The target is Universal stress protein F from Enterobacterales.

Target sequence: MSKKILVPVDISEPELAQQVIPHVEGYAKQDDATIHFLAVIPDYTYFSAYGLGYTSIAPDAGEREAAAMGSLSEIIMKFSLPEDRVEKHVLSGTPKDHILQLAEDIDADVIILASHRPSMSTYLLGSNAAAVVRHAKCSVLVVR

Starting nanobody, numbered sequentially along the chain: EVQLVESGGGLVQAGGSLRLSCVASGITDYIPLMAWYRQPPGNERDWVATILLVIPFYADSVKGRFTVSRDNAKNTLYLQMNSLEPEDTATYYCWDGDNDIWGQGTLVTVSS

Predicted starting complex, target first:
């Protein structure tokens, strides 16, 4: 039975992903695990109601998703993983909700998170990590 | 509620540089999607640049000349404008794409 590992990645802080590399690589080597990388980007409604010729929000949703996938792929390249053991996900919305939902959808064995420093304006992502630890139905490894 | 205040506009000669700032104020957490738009005199408001998290996007007309960036600790969005041309003359507006909030604008005039 191959393990399934969920690795949420904050593409706004790409250096944090380096903290989890040894743990993720260990699972891939020892357990023949499939590694699911997830980046969550903001979702918003197109705002045409303001009556200006800029109702097209450039870039569009497809461009935003493609760019986020590119950023995620660059981060994944830091890991030494077999290509057939990597799944990439870009989802739009709230990080904690998508992390928890994807963990259930793939029947994840473990979620591996890099820690966020609470003294920075990125504390909201830290509160997402706290919510994941509290509500996940699988093991959560928080790497500091 | 987030309020946006742009600054840094002014008169500059063609080939010159300006750096615009947009400070988000109020009870403000991280703003994941921000952008610059500009409205040339007598024209529609046009997209200039967007920053999604840390990923920048640019209109073709400004690529290579303008750089968008942010300082999350200061809740400030920047637009570094280099190699300015007279067609860059416009009122520049900062936009919070998460809350759909606009600043009041800062005027940039590029003389030949």
């Amino acid at each position: 039975m191959s393990k399934k590992i969920l690795v949420p990645v904050d593409i706004s802080e790409p250096e944090l992903a380096q903290q989890v590399i040894p743990h993720v690589e260990g699972y891939a080597k020892q357990d023949d695990a499939t590694i699911h990388f997830l980046a969550v980007i903001p979702d918003y409604t197109y705002f045409s109601a303001y009556g200006l010729g800029y109702t097209s929000i450039a870039p569009d949703a497809g461009e935003r998703e493609a760019a986020a996938m590119g950023s995620l792929s660059e981060i994944i390249m830091k890991f030494s993983l077999p290509e057939d053991r990597v799944e990439k996900h870009v989802l739009s919305g709230t990080p904690k909700d998508h992390i928890l939902q994807l963990a259930e959808d793939i029947d994840a064995d473990v979620i591996i998170l890099a820690s966020h420093r609470p003294s920075m304006s990125t504390y909201l992502l830290g509160s997402n990590a706290a919510a994941v630890v509290r509500h996940a139905k699988c093991s959560v490894l928080v790497v500091r | 509620e987030v309020q946006l205040v742009e600054s840094g506009g002014g008169l500059v000669q063609a080939g010159g540089s300006l750096r615009l700032s947009c400070v988000a104020s109020g009870i403000t957490d991280y703003i994941p999607l921000m952008a610059w738009y500009r409205q040339p005199p007598g024209n529609e408001r046009d997209w200039v640049a967007t920053i999604l998290l840390v990923i920048p996007f640019y209109a073709d007309s400004v690529k290579g000349r303008f750089t968008v960036s942010r300082d999350n600790a200061k809740n400030t969005l920047y637009l570094q404008m280099n190699s300015l041309e007279p067609e860059d003359t416009a009122t520049y507006y900062c936009w919070d794409g998460d809350n759909d909030i606009w600043g009041q604008g800062t005027l940039v005039t590029v003389s030949s």

Every structure here, and every gain, loss or tie, is computed rather than measured.

Problem: Could you let me know whether the replacements F57V in CDR2 and D98G in CDR3 are likely to hurt the interaction with the target?

Solution: Yes, they likely hurt it badly. In the parent, here the starting nanobody, F57 rests against target P59, R64 and A67, while D98 has no steady partner. The mutant cannot be placed reliably on the target. Valine may be too short to span the ring's site, though glycine could also loosen CDR3.

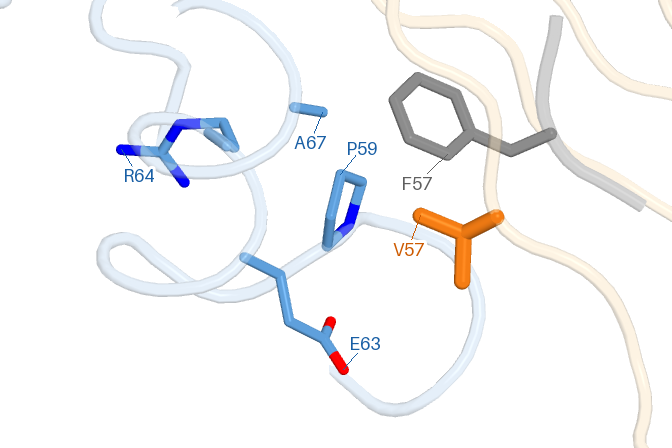
F57V beside target P59, E63, R64 and A67, with the old side chain gray, the new one orange and target residues blue. The close-ups each come from a single predicted structure, whose polar contacts are dashed; the description keeps to bonds found in a majority of the models.

Problem: Do D29S in CDR1 and L53E in CDR2 make a better or a worse binder?

Solution: A far worse one, by prediction. Binder D29 has no lasting contact, but L53 nestles against target I11, S12 and P42. No dependable binding mode emerges for the mutant. A charge in that largely nonpolar spot is the likelier cause.

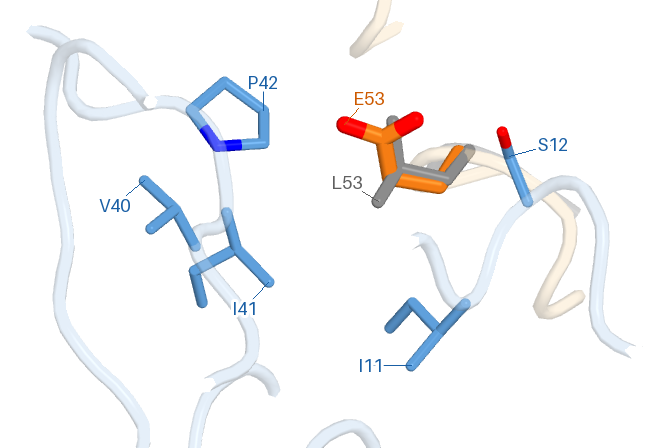
L53E, laid onto the parent's pose, near target I11, S12 and P42.

Problem: What verdict would you give P32V in CDR1 with D100V in CDR3?

Solution: Neutral; predicted binding is about flat, and the parent stays. V32 keeps proline's contact with target P42 and adds Y123, and binder L33 gains a backbone hydrogen bond to target Y44. However, V100 gives up target F47 and Y50, only grazing S48, and binder L52 leaves target P42. Gains and losses may cancel.

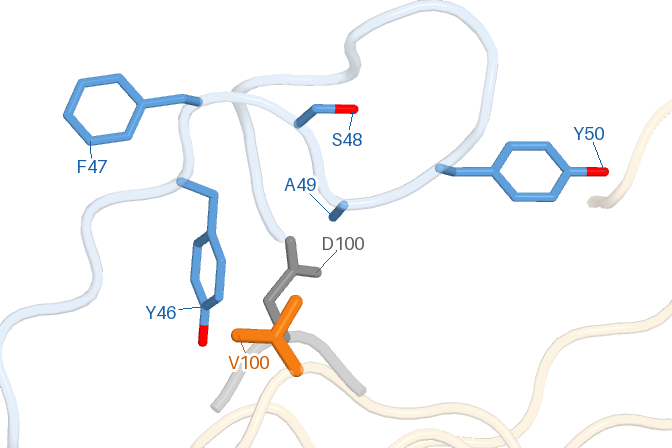
D100V near target F47, S48 and Y50.

Problem: Are Y30W in CDR1 and L53P in CDR2 likely to hurt the interaction?

Solution: Yes, severely, according to the model, which finds no convincing pose. The parent's Y30 only brushes target S12 and S121, whereas L53 sits firmly on I11, S12 and P42. Proline shortens that side chain and constrains the backbone, which may matter more than the larger ring at 30.

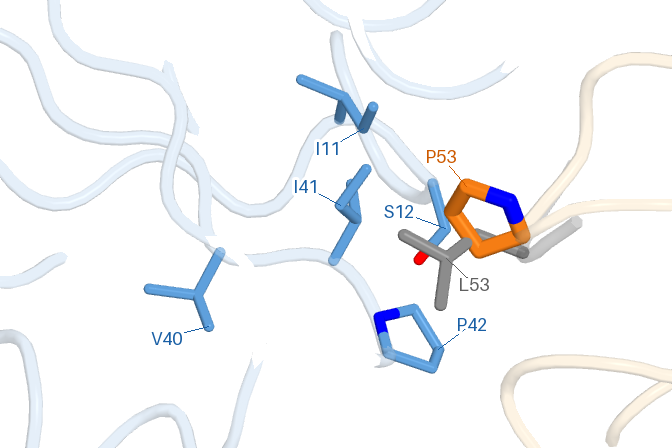
L53P near target I11, S12 and P42.

Problem: Would P32W in CDR1 and W95F in CDR3 give a better or a worse binder?

Solution: A much worse binder is expected. In the parent, P32 meets target P42 and W95 meets target I57; the mutant's placement is uncertain. Tryptophan may crowd position 32, or phenylalanine may underfill position 95.

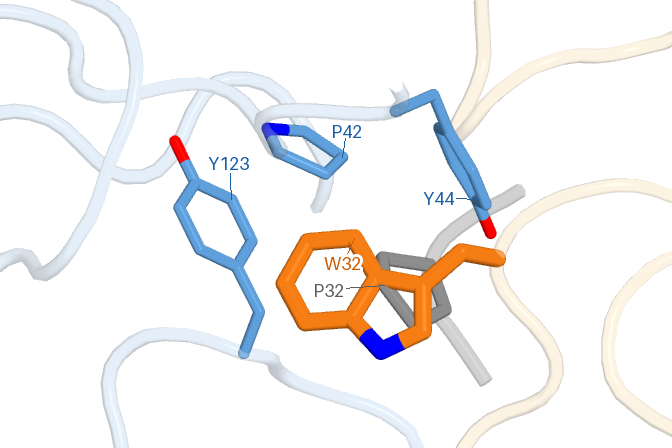
P32W near target P42, Y44 and Y123.

Problem: What is your verdict on P32A in CDR1 with D100N in CDR3?

Solution: Favourable; predicted binding goes up, and this mutant becomes the parent. A32 touches target Y123 as well as P42, and binder Y30 gains target T122, although binder L52 loses target P42. N100 trades target F47 and Y50 for glancing contact with Y46 and S48. A closer CDR1 fit or the removal of a charge could explain the gain.

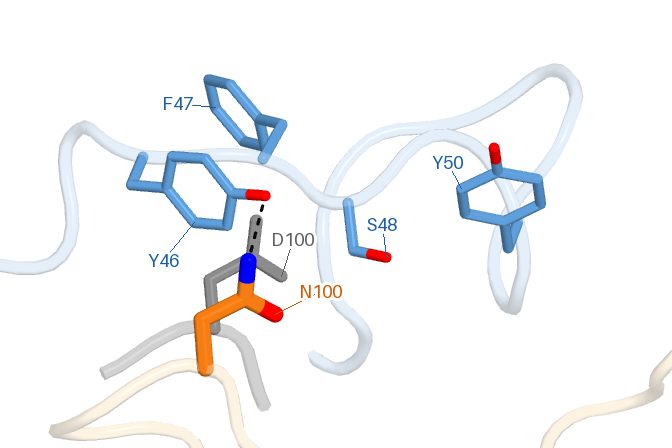
D100N near target Y46, F47, S48 and Y50.

Problem: Is Y30V in CDR1 likely to hurt the interaction?

Solution: Yes, it likely does. The parent's Y30 lies against target T122 and Y123, while valine holds no steady contact. As the only replacement, it suggests that tyrosine's reach to this target loop matters.

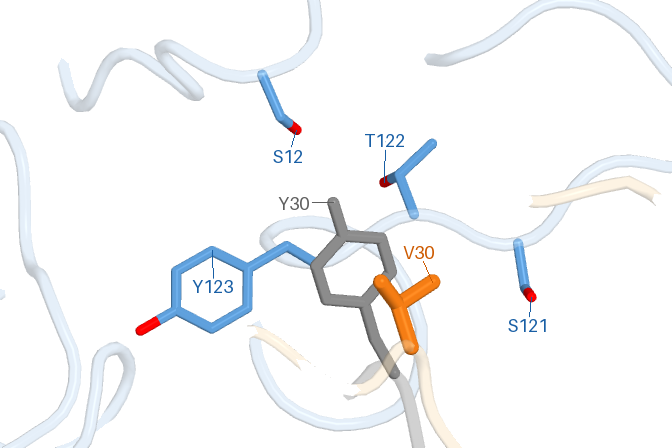
Y30V near target S121, T122 and Y123.

Problem: Do D29L in CDR1 and L53V in CDR2 make the binder better or worse?

Solution: Far worse, as modelled. Binder D29 again has no steady partner, while L53 now meets target I11, S12 and Y123. The mutant finds no trustworthy pose. Valine remains nonpolar, so leucine's length and shape may count too, although D29L could contribute.

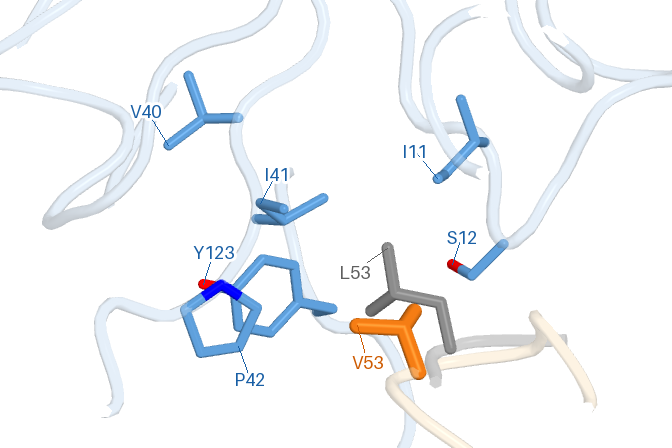
L53V near target I11, S12, P42 and Y123.

Problem: What verdict would you give G97N in CDR3?

Solution: Favourable; computed binding rises, and N97 is carried forward. Glycine only skims target Y44, whereas asparagine leans on that ring and hydrogen-bonds to the backbone of target D43. Binder L33, L52 and L53 also gain target P42, though binder D98 loses a hydrogen bond to target Y44. A modest side chain here seems to help seat the nanobody.

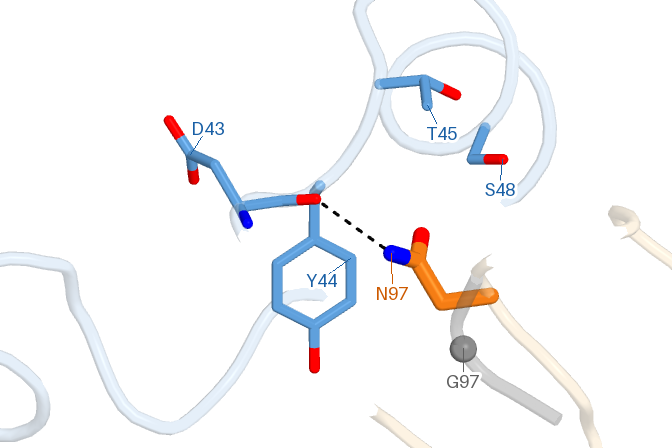
G97N near target D43 and Y44.

Problem: Are Y30I in CDR1 and I55A in CDR2 likely to hurt the interaction?

Solution: Yes, a large loss is predicted. The parent's Y30 covers target T122 and Y123, and its I55 touches A67 on a target helix. The mutant has no credible placement, perhaps because both patches lose nonpolar surface at once.

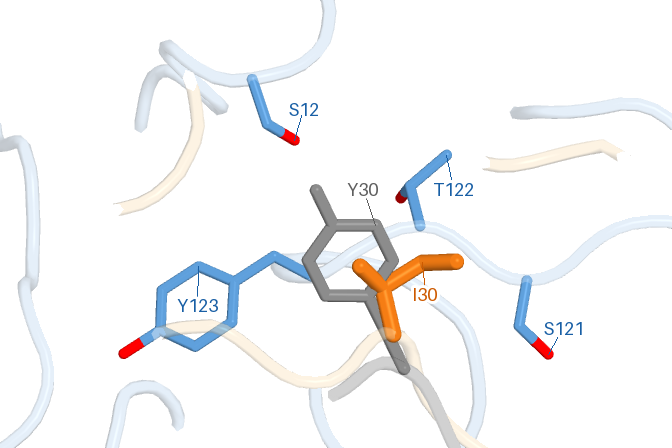
Y30I near target S121, T122 and Y123.

Problem: Could you assess whether V54A in CDR2 and N100D in CDR3 give a better or a worse binder?

Solution: A worse one, in the prediction. A54 keeps target S12 and adds P14, while position 100 swaps faint contact with target F47 and S48 for equally faint contact with Y50. The pose moves: binder Y30, I55 and N72 gain contacts around target I11 and S12, but binder L33 loses target P42, and binder W47 and T50 lose target P59. The new contacts apparently do not repay the old.

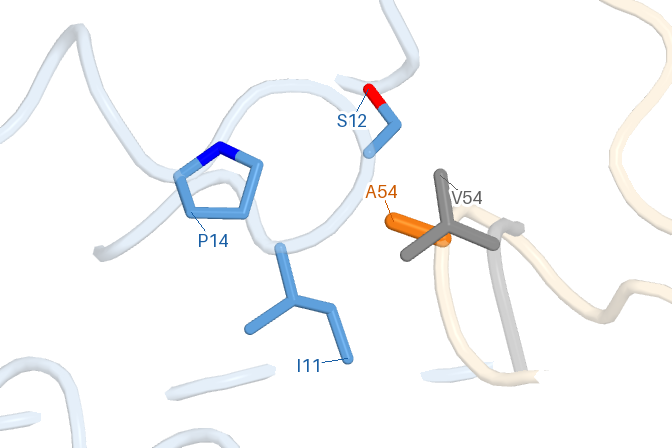
V54A near target I11, S12 and P14.

Problem: How would you judge Y30L in CDR1 with F57M in CDR2?

Solution: Strongly unfavourable; predicted binding falls far. L30 merely grazes target D10, S12 and Y123, where tyrosine lay against T122 and Y123. M57 retains target P59 but not R64 or A67. As the nanobody shifts, its T50 loses target P59 and its L53 loses target P42. Flexible nonpolar chains seem poor substitutes for these rings.

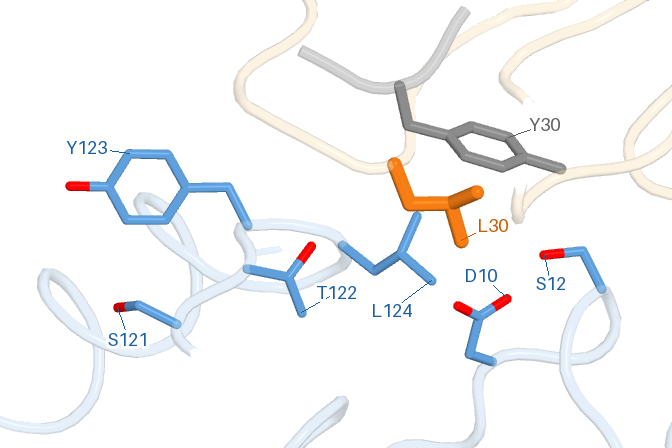
Y30L near target D10, S12, T122 and Y123.

Problem: Are L52G and L53V, both in CDR2, likely to hurt the interaction?

Solution: Yes, they probably hurt it greatly. The parent's L52 contacts target I41, P42 and R64, and its L53 contacts I11, S12, P42 and Y123. The model cannot settle on a pose for the mutant. Trimming both leucines plausibly hollows out the middle of the interface.

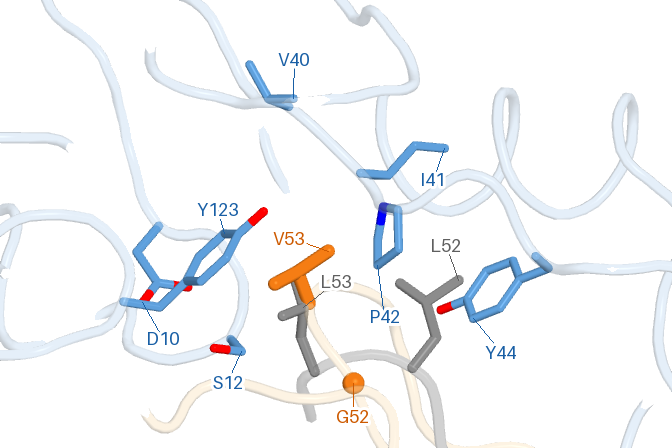
L52G and L53V near target S12, I41, P42 and Y123.

Problem: Do A32R in CDR1 and N97F in CDR3 make a better or a worse binder?

Solution: A far worse binder is predicted. R32 keeps target P42 but loses Y123. F97 spreads over target Y44, F47 and S48 but cannot make asparagine's hydrogen bond to D43. Binder L33 also loses target P42, and binder W95 loses target Y44. Bulk at either position may push neighbours away.

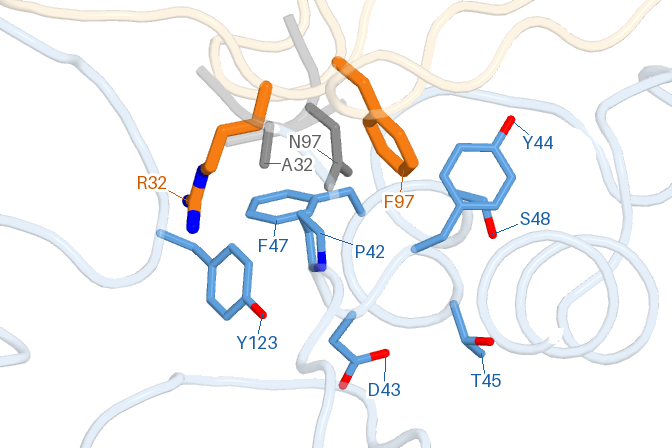
A32R and N97F near target P42, Y44, F47 and Y123.

Problem: What is your verdict on A32P in CDR1 with N97G in CDR3?

Solution: Unfavourable; modelled binding goes down. Proline touches target P42 and Y123 just as alanine does, but glycine loses both D43 and Y44. Binder W95 gains target F47, while binder L53 loses target P42. Reversing the helpful G97N is the likelier cause, though proline may share in it.

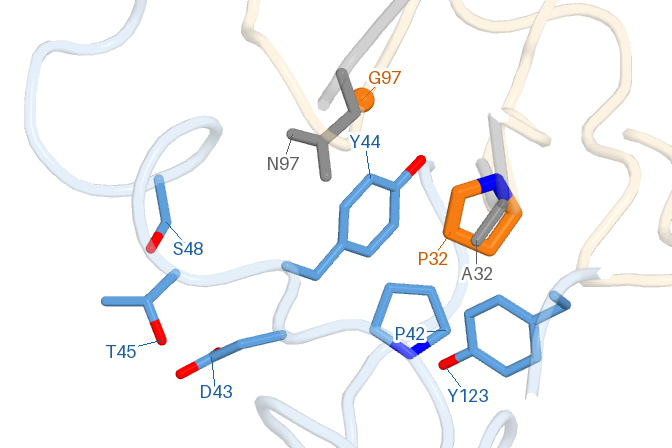
A32P and N97G near target P42, D43, Y44 and Y123.

Problem: Are L53W in CDR2 and N100T in CDR3 likely to hurt the interaction?

Solution: Yes, the expected loss is large. W53 keeps leucine's partners and adds target I41, while T100 loses asparagine's light touch on target F47 and S48. The pose changes, and binder D98 gains target Y44, but binder Y30 and A32 both lose target Y123, and A32 also loses P42. The big ring may wedge CDR1 away.

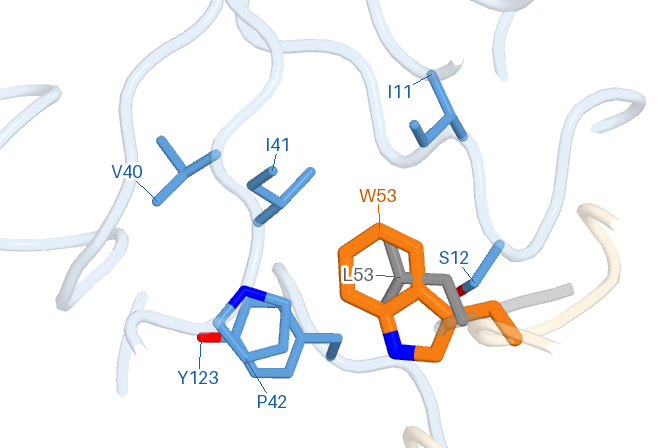
L53W near target I11, I41, P42 and Y123.

Problem: Would P56Q in CDR2 and N97A in CDR3 give a better or a worse binder?

Solution: A better one, by prediction, and it becomes the parent. Neither residue at 56 has a steady target contact. A97 stays against target Y44 without the hydrogen bond to D43, so that bond appears dispensable. In the shifted pose, binder D98 touches and hydrogen-bonds to target Y44, binder W95 trades target Y44 for I57, and binder L33 and L53 lose target P42. These mixed changes do not clearly explain the gain or show which replacement earns it.

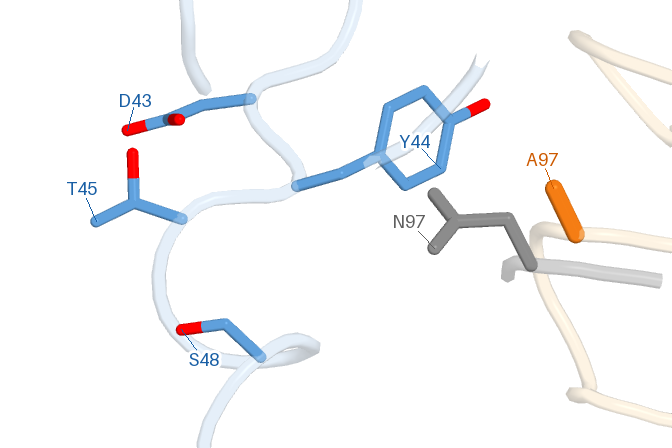
N97A near target D43 and Y44.

Problem: What verdict would you give F57Y in CDR2 with N100D in CDR3?

Solution: Very unfavourable; predicted binding drops steeply. Y57 keeps target P59 but loses R64 and A67, and D100 exchanges asparagine's contact with target F47 for a brush with S48 and A49. The nanobody slides: its W47 leaves target A58 and P59, joining binder Y37 against target I57, and its T50 hydrogen bond moves from target A58 to I57. The added hydroxyl may fit poorly, or the restored charge may be unwelcome.

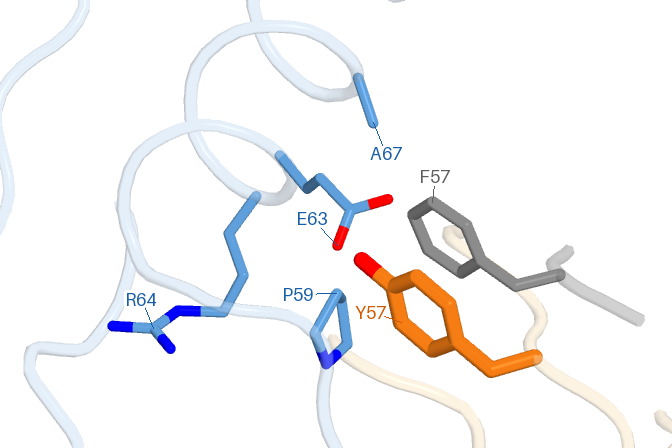
F57Y near target P59, R64 and A67.

The best design overall carries P32A, P56Q, G97A and D100N. It is predicted to bind far better than the start, with a confidently modelled interface.

Final sequence: EVQLVESGGGLVQAGGSLRLSCVASGITDYIALMAWYRQPPGNERDWVATILLVIQFYADSVKGRFTVSRDNAKNTLYLQMNSLEPEDTATYYCWDADNNIWGQGTLVTVSS

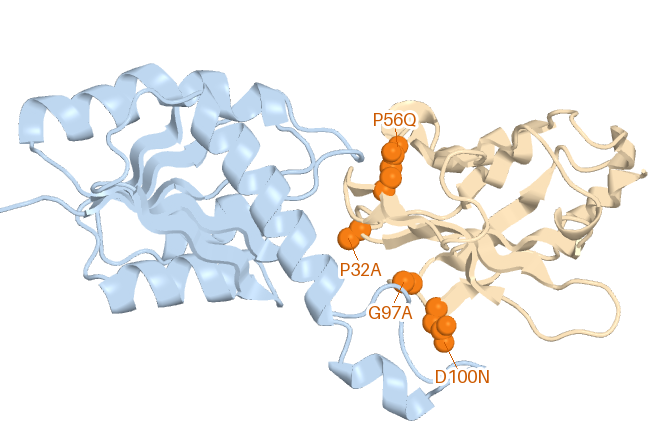
The final complex, with the target pale blue, the binder pale orange and side chains that differ from the start as orange spheres.

Against this target, the predictions favor a well-fitted, nonpolar CDR2. Binder L52 meets target P42 and R64, L53 meets I11, S12 and Y123, V54 meets S12, I55 meets I11, A67, A68 and S71, and F57 meets P59, R64 and A67. Binder W47 and T50 hold target A58 and P59, with T50 hydrogen-bonding to the A58 backbone.

In CDR1, they favor tyrosine at 30 for target T122 and Y123, a small residue at 32 for P42 and Y123, and L33 against target Y44. In CDR3, they favor W95 against target F47 and I57, alanine or asparagine at 97 beside target Y44, D98 hydrogen-bonding to that tyrosine, and neutral asparagine at 100 beside target F47.

They argue against shortening Y30, replacing L53 or F57, adding bulk at 32 or 97, and returning to glycine at 97 or aspartate at 100. Only the preferences at 30 over valine and at 97 over glycine rest on single replacements; the others are inferred from pairs.